# Mutations in an antibody Fv designed against a Bdellovibrio protein

The target was the Activator of Hsp90 ATPase homologue 1/2-like C-terminal domain-containing protein from Bdellovibrio.

Target sequence: MKDSIELSINLKASSGWIWNALTDRGELENWWSESVVLEPKVGGAFKEPWMDDEGDKQMASGKVVKLKKEQFITFTWREKSWPKTAVTECTFTIEDTGKERVLTLEHSGWDTLPAEIRAKTIKDFKVGWGYHLKELKSYLDD

Starting Fv, numbered sequentially along each chain: VH: QVQLVQSGAEVKKPGASVKVSCKAFGYTITLFPMHWVRQAPGQGLEWVGWILGKRGRTNYAQKFQGRVTMTRDTSISTAYMELSRLRSDDTAVYYCAREMHWTGALGIWGQGTMVTVSS VL: DIQMTQSPSSVSASVGDRVTIACRASESKRNYVNWYQQRPGKAPQLLIYAASNLKSGVPSRFSGSGSGTDFTLTINSLQPEDFATYYCQQNYRMPNTFGGGTKLEIK

Predicted complex (target, then binder):
Amino acid sequence: MKDSIELSINLKASSGWIWNALTDRGELENWWSESVVLEPKVGGAFKEPWMDDEGDKQMASGKVVKLKKEQFITFTWREKSWPKTAVTECTFTIEDTGKERVLTLEHSGWDTLPAEIRAKTIKDFKVGWGYHLKELKSYLDD
Amino acid sequence: QVQLVQSGAEVKKPGASVKVSCKAFGYTITLFPMHWVRQAPGQGLEWVGWILGKRGRTNYAQKFQGRVTMTRDTSISTAYMELSRLRSDDTAVYYCAREMHWTGALGIWGQGTMVTVSS
Amino acid sequence: DIQMTQSPSSVSASVGDRVTIACRASESKRNYVNWYQQRPGKAPQLLIYAASNLKSGVPSRFSGSGSGTDFTLTINSLQPEDFATYYCQQNYRMPNTFGGGTKLEIK
């Protein structure tokens, strides 16, 4: 059974604008969050601070593993609440077909999570990624 | 604990403006979109629009475009919705609501502010 | 704009009954449909997001299903506190339109 999330959207925007939308803080706030950081360099930070319904501060965080400007960026992802051994990996890939760009998100490594929370966590992330990618498409096709 | 507290009821005449406030507790208001939803007496819910981020990017439903302005003052953790050129059919309870993290669904609601427009 | 048509507009039921409420979208939108409960005189409360995901703290007798254009909310073993009005909402495209509501009344 494949444990990875894979979602794609078609975009009219140039590869350069898509890249900025993924990595520039002023662009990220238009479709993800004003507090998201994804620094486009090896060892660059990924951060998404958030707050739960109880008001407790939460954090998604990681590091950029590899990238090629306007083509792909791969970074690690773990939540503050996960066991220390749990870490997942995200890749955004931009494919230019000439008339449009296809942006693909892949999020994998779910087998590092405790089995009892794995299925629900994958389901929640698939919903959340689907929502944010829809917002990104709306923003960039604007 | 995350909470949204709205300003008190308002009575206005047609043609006036109203500005409803929504104070956020337990989180930083620029981290999540703030939505406004209204409900006329005995009627269903109607989405008005939202405001997002430090830059205050907004999106309004077409029927309110040109009459509604959404803002926020981050120094006092408060969002605002101003509706101008009021009509009697603007009489409603106005809610602020915050998105849940990541889902876009409205998980945290203010208590509502009744705005009555009568001639 | 995406229109959300709820049915029925009202339903009478007894404690312990199973109730199903339908919501139909005017366009296919995958599963970006949310369900809210509103008790008289109170603000709405989120029950279900993305068609089938239960919000934390919502009793398991509530469930949602559907995709595309047809969505349902099911309440199993109805409780006294469940007598309220229920709204669906799409959040796939702005404006994030609500259904007309379904009032659930005690028989």

All structures and effects on binding came from computational prediction, and none was measured in a laboratory.

## Design 1: VH H101->W and VL S52->G

In the starting Fv, the initial template, VH H101 lay against target W50 and VL S52 grazed target K123. The model predicted that H101->W with S52->G weakened the interface, and the template was kept. No reliable pose emerged to show why.

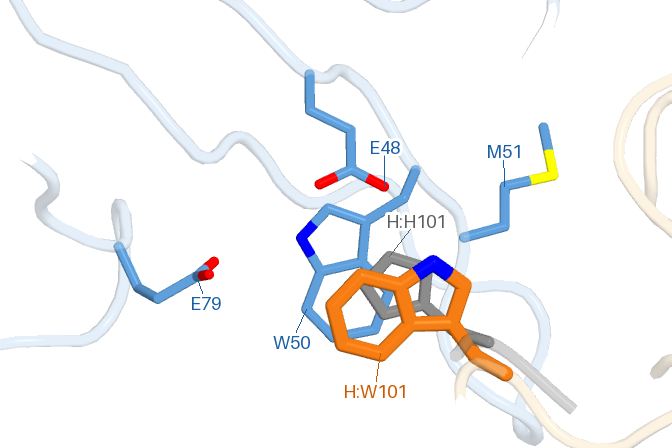
VH H101->W, with the old side chain gray, the new one orange, and target E48, W50, M51 and E79 blue. The close-ups each come from a single predicted structure, whose polar contacts are dashed; the text follows the consensus of the predictions, so the two can differ.

## Design 2: VH L31->K and VH H101->K

Lysines replaced VH L31, which touched target E34, and VH H101, which touched target W50. The predicted effect on binding was strongly negative, and both were discarded. The Fv could not be placed with confidence. Flexible cations may have fitted poorly despite the acidic target residues nearby.

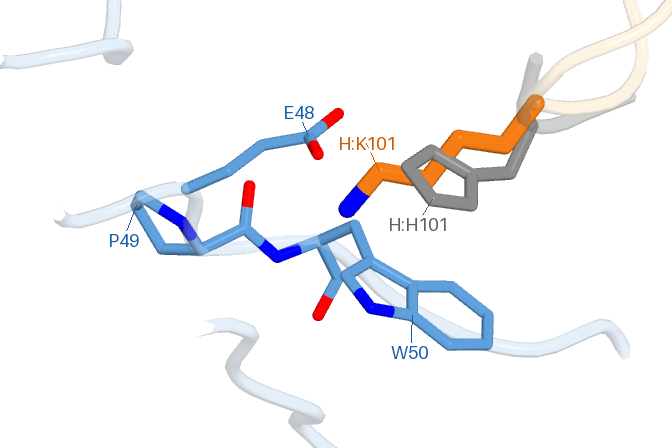
VH H101->K, overlaid on the template's pose, with target E48, P49 and W50.

## Design 3: VH G104->F

VH G104, in CDR-H3, made marginal contact with target Y131. G104->F was computed to be highly unfavorable for binding and was dropped. The pose was uncertain, but there was plausibly no room for a ring where glycine had sat.

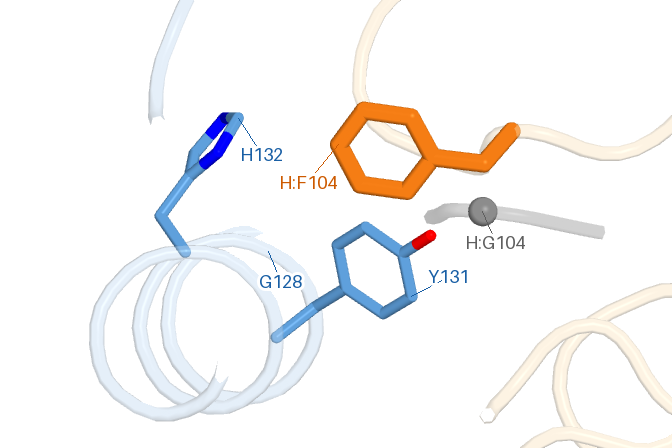
VH G104->F with target G128, Y131 and H132.

## Design 4: VH T30->W and VH E99->I

VH T30 hydrogen-bonded to target E34, and VH E99 to target Y131. T30->W with E99->I was expected to give a much looser binder than the template, which was retained. No dependable complex was obtained. Lost polar groups or added bulk could have been responsible.

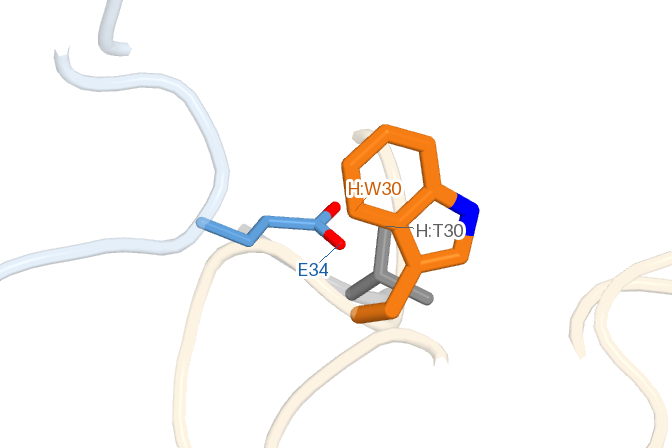
VH T30->W, overlaid on the template's pose, with target E34.

## Design 5: VL M94->Y

VL M94, in CDR-L3, scarcely reached target E135. According to the model, M94->Y greatly strengthened the interface, and this design became the template. Y94 rested against E135 and hydrogen-bonded to it, probably because its rigid ring presented a donor that methionine lacked. Backbone hydrogen bonds also appeared from VH K54 and R55 to target E29, and from VH H101 to target D53.

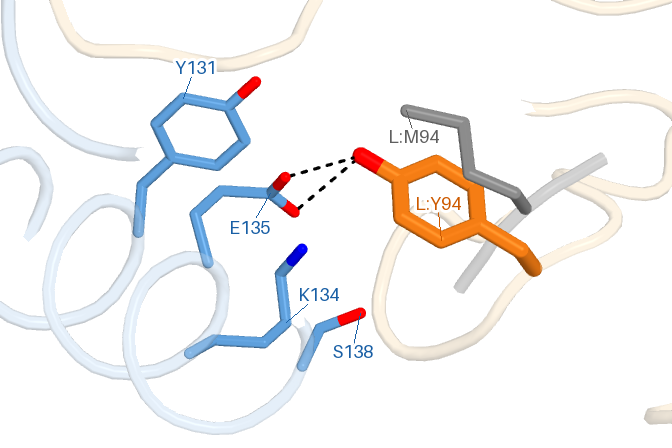
VL M94->Y with target Y131, K134, E135 and S138.

## Design 6: VH E99->V and VL N53->Y

VH E99 hydrogen-bonded to target Y131, while VL N53 skimmed target K123 and V127. The modelled effect of E99->V with N53->Y on binding was about neutral, so the template stood. V99 made no lasting contact, whereas Y53 leaned on K123 and V127. VH contacts around target E34 also rearranged, and gains may have offset losses.

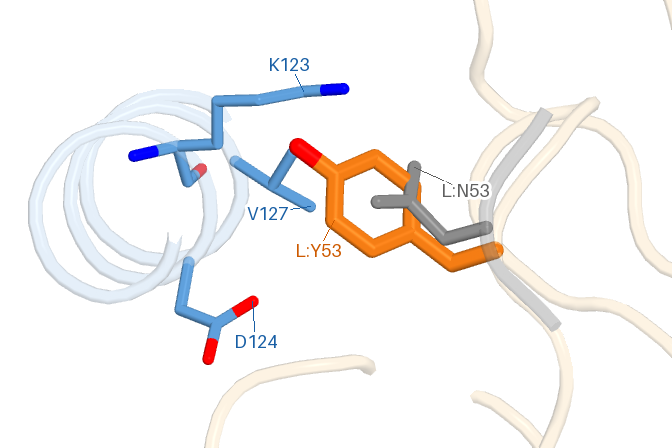
VL N53->Y with target K123, D124 and V127.

## Design 7: VH T28->Y and VL N53->I

VH T28 lightly touched target M51, as VL N53 did target K123 and V127. The prediction for T28->Y with N53->I showed essentially no effect on binding, and neither was adopted. Y28 still only brushed M51, and I53 settled against K123. Both positions appeared peripheral.

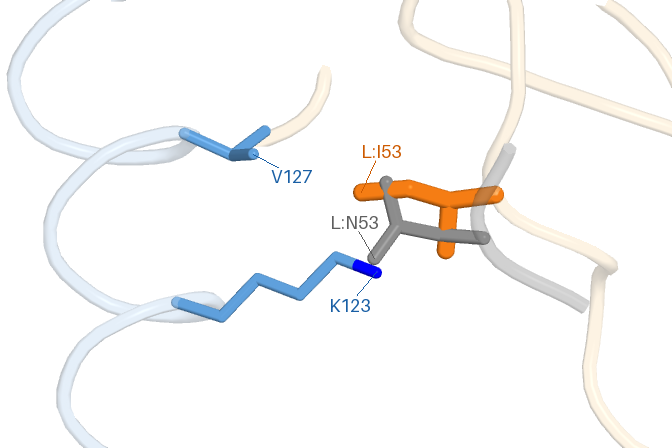
VL N53->I with target K123 and V127.

## Design 8: VL Y32->R

VL Y32, in CDR-L1, covered target G130 and hydrogen-bonded to its backbone. Y32->R was predicted to loosen binding greatly and was rejected. No trustworthy pose resulted. The helix surface exposed at a glycine probably suited a flat ring better than a flexible, charged chain.

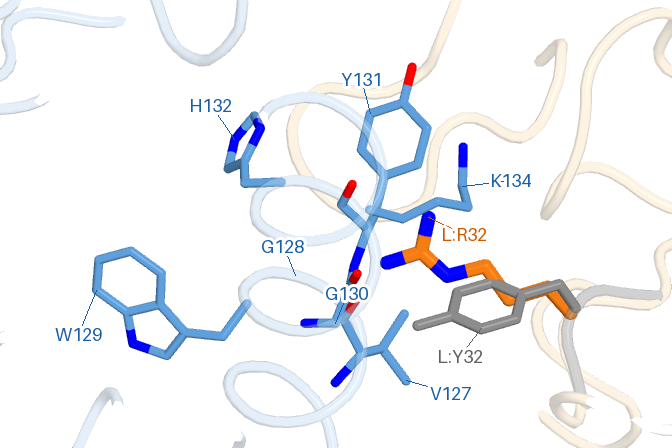
VL Y32->R, overlaid on the template's pose, with target V127 through H132 and K134.

## Design 9: VH P33->L and VH T103->N

VH P33 and T103 each grazed target Y131. The model indicated that P33->L with T103->N weakened the interface, leaving the template unchanged. Both new residues remained marginal contacts. Although VL gained contacts with target D124 and V127, VH lost its backbone hydrogen bonds to target E29 and D53, perhaps through altered loop shapes.

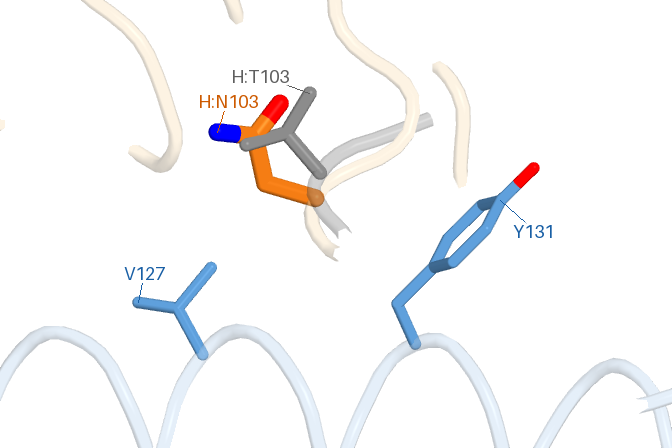
VH T103->N with target V127 and Y131.

## Design 10: VH R57->K and VL Y32->F

VH R57 touched target N30 and Y139 and hydrogen-bonded to the N30 backbone; VL Y32 lay over target G130, bonded to its backbone. The predicted effect of R57->K with Y32->F on binding was positive, and both entered the template. K57 hydrogen-bonded to N30, and F32 spread across target G130, Y131 and K134, suggesting that the hydroxyl was dispensable. VH L31 moved from target E34 to P49 and W50, and VH F32 met target M51. Neither mutation could be credited alone.

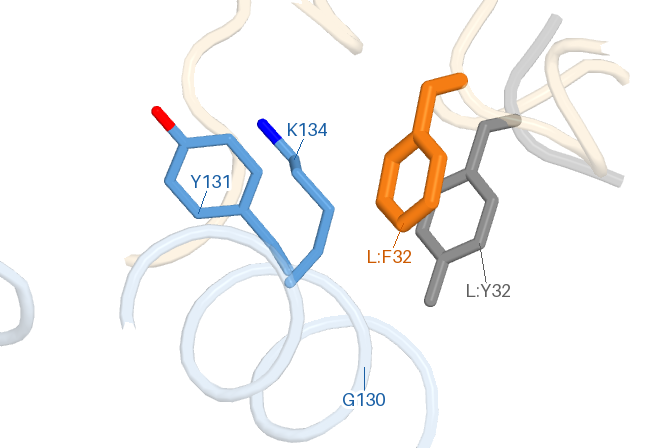
VL Y32->F with target G130, Y131 and K134.

## Design 11: VH K57->L and VL F32->L

Leucines replaced VH K57, bonded to target N30, and VL F32, which covered target G130, Y131 and K134. The pair was computed to be very unfavorable for binding and was not retained. L57 touched N30 without a hydrogen bond, L32 hardly reached Y131 and K134, and VH L31 left target P49, W50 and M51. Leucine presumably could not stand in for the donor, the broad ring, or both.

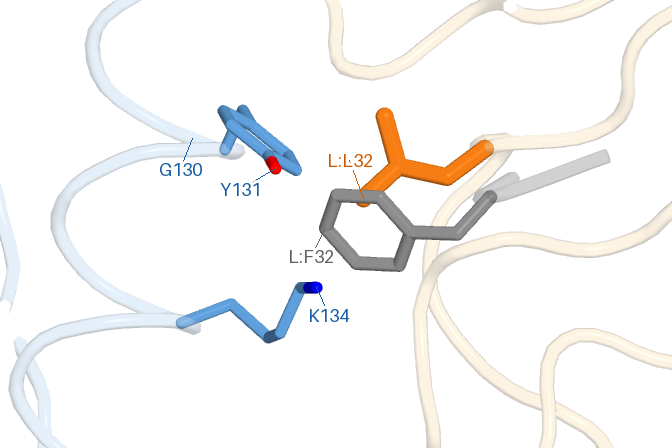
VL F32->L with target G130, Y131 and K134.

## Design 12: VH T30->V and VH L52->S

VH T30 now only skirted target E34 and S35, while VH L52 rested on E34. T30->V with L52->S was expected to bind about as tightly as the template, which was kept. V30 stayed marginal and S52 hydrogen-bonded to E34, but VL Y94 lost its bond to target E135, possibly cancelling any gain.

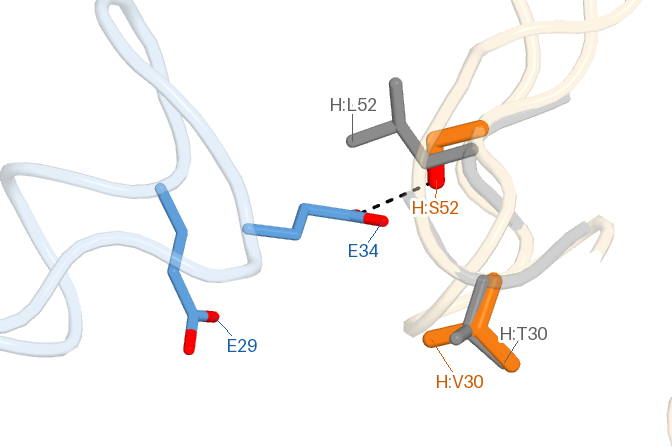
VH L52->S and T30->V with target E29 and E34.

## Design 13: VH R55->T and VH R98->S

VH R55 formed a salt bridge with target E29 and a backbone hydrogen bond to target E34, while abutting the like-charged target R25. VH R98 brushed target M51 and D53. In the model, R55->T with R98->S weakened the interface, and both were dropped. T55 hydrogen-bonded to E34, S98 had no steady partner, and VH W102 lost contacts with target W32, W129 and H132. Losing the salt bridge may have outweighed any relief of repulsion.

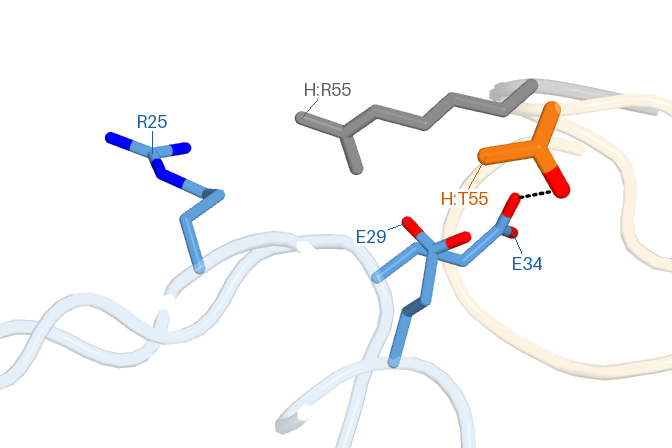
VH R55->T with target R25, E29 and E34.

## Design 14: VH M100->T and VH W102->A

VH M100 grazed target D53. VH W102 sat among target W32, E48, W77, F125, G128, W129 and H132, hydrogen-bonding to E48 and H132. The computed effect of M100->T with W102->A on binding was positive, and this design became the template.

A102 touched only H132, but T100 lay against D53 and hydrogen-bonded to it. VL K55 formed a salt bridge with D53, VH I108 also reached it, and VH V2 met target E54. Closer engagement of this acidic loop may have more than repaid the lost tryptophan contacts, although the mutations were not tested separately.

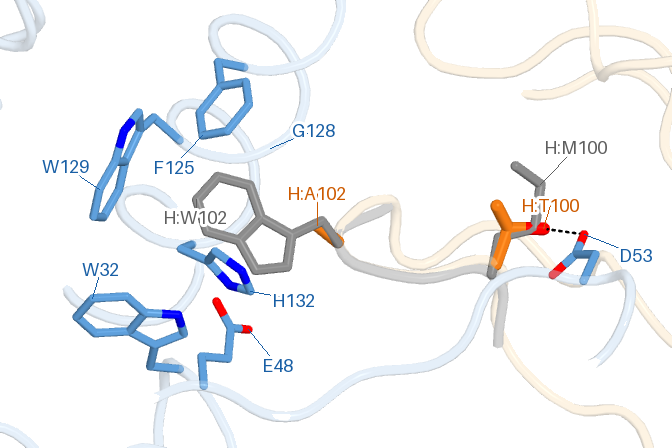
VH W102->A and M100->T with target W32, E48, D53, F125, G128, W129 and H132.

## Design 15: VH F32->H and VL N91->S

VH F32 pressed against target M51, and VL N91 made a backbone hydrogen bond to target K134. The binding prediction for F32->H with N91->S was strongly unfavorable, and the template was retained. S91 preserved its bond, while H32 exchanged packing for a hydrogen bond to the M51 backbone. VH L31 lost target P49, and VH L52 and G53 lost contacts with target E34. A polar ring may have suited methionine poorly, but a contribution from S91 could not be excluded.

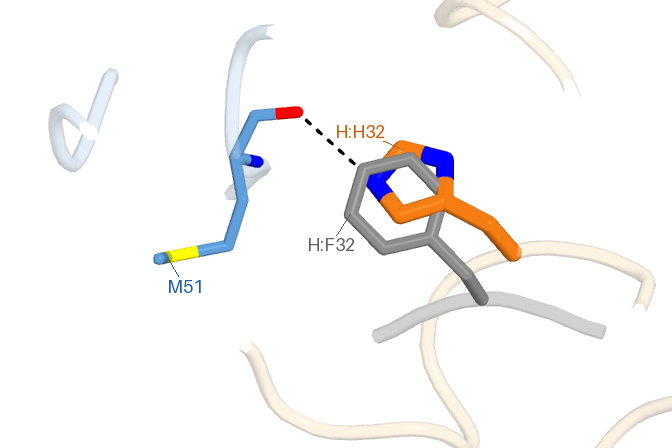
VH F32->H with target M51.

## Final design and predicted requirements

Design 14 ranked highest, with predicted binding far better than that of the starting Fv. It carried VH R57->K, M100->T and W102->A, and VL Y32->F and M94->Y.

Final Fv: VH: QVQLVQSGAEVKKPGASVKVSCKAFGYTITLFPMHWVRQAPGQGLEWVGWILGKRGKTNYAQKFQGRVTMTRDTSISTAYMELSRLRSDDTAVYYCARETHATGALGIWGQGTMVTVSS VL: DIQMTQSPSSVSASVGDRVTIACRASESKRNFVNWYQQRPGKAPQLLIYAASNLKSGVPSRFSGSGSGTDFTLTINSLQPEDFATYYCQQNYRYPNTFGGGTKLEIK

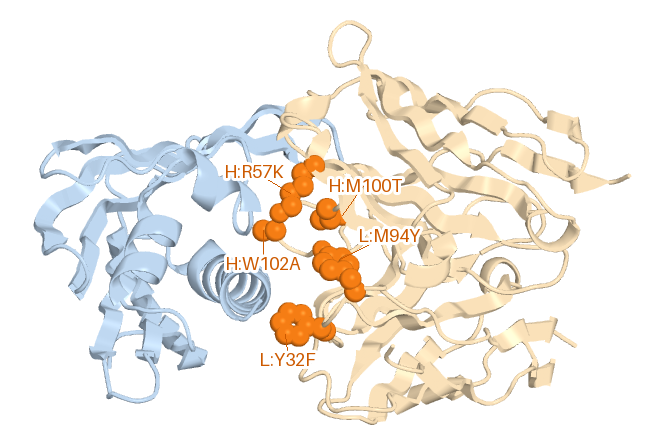
The final complex, with the target pale blue, the Fv pale orange, and side chains that differ from the start as orange spheres.

Along the target helix bearing G130 to E135, the predictions favored an aromatic ring at VL 32 and tyrosine at VL 94, the only gain traced to a single mutation. Backbone bonds from VL N91 and Y92 held target K134. Target P49 to M51 were matched by leucine and rings at VH Y27, L31, F32 and H101.

The acidic patches were best served by cations and hydrogen-bond donors: VH R55 and K57 at target E29 and N30, and VH R98, VH T100 and VL K55 at target D53. Alanine sufficed at VH 102 alongside T100.

The predictions argued against bulk at VH 104 and arginine at VL 32. Less certainly, because the mutations were paired, they also disfavored leucine at VL 32 or VH 57, histidine at VH 32, tryptophan or lysine at VH 101, and removal of the VH R55 charge.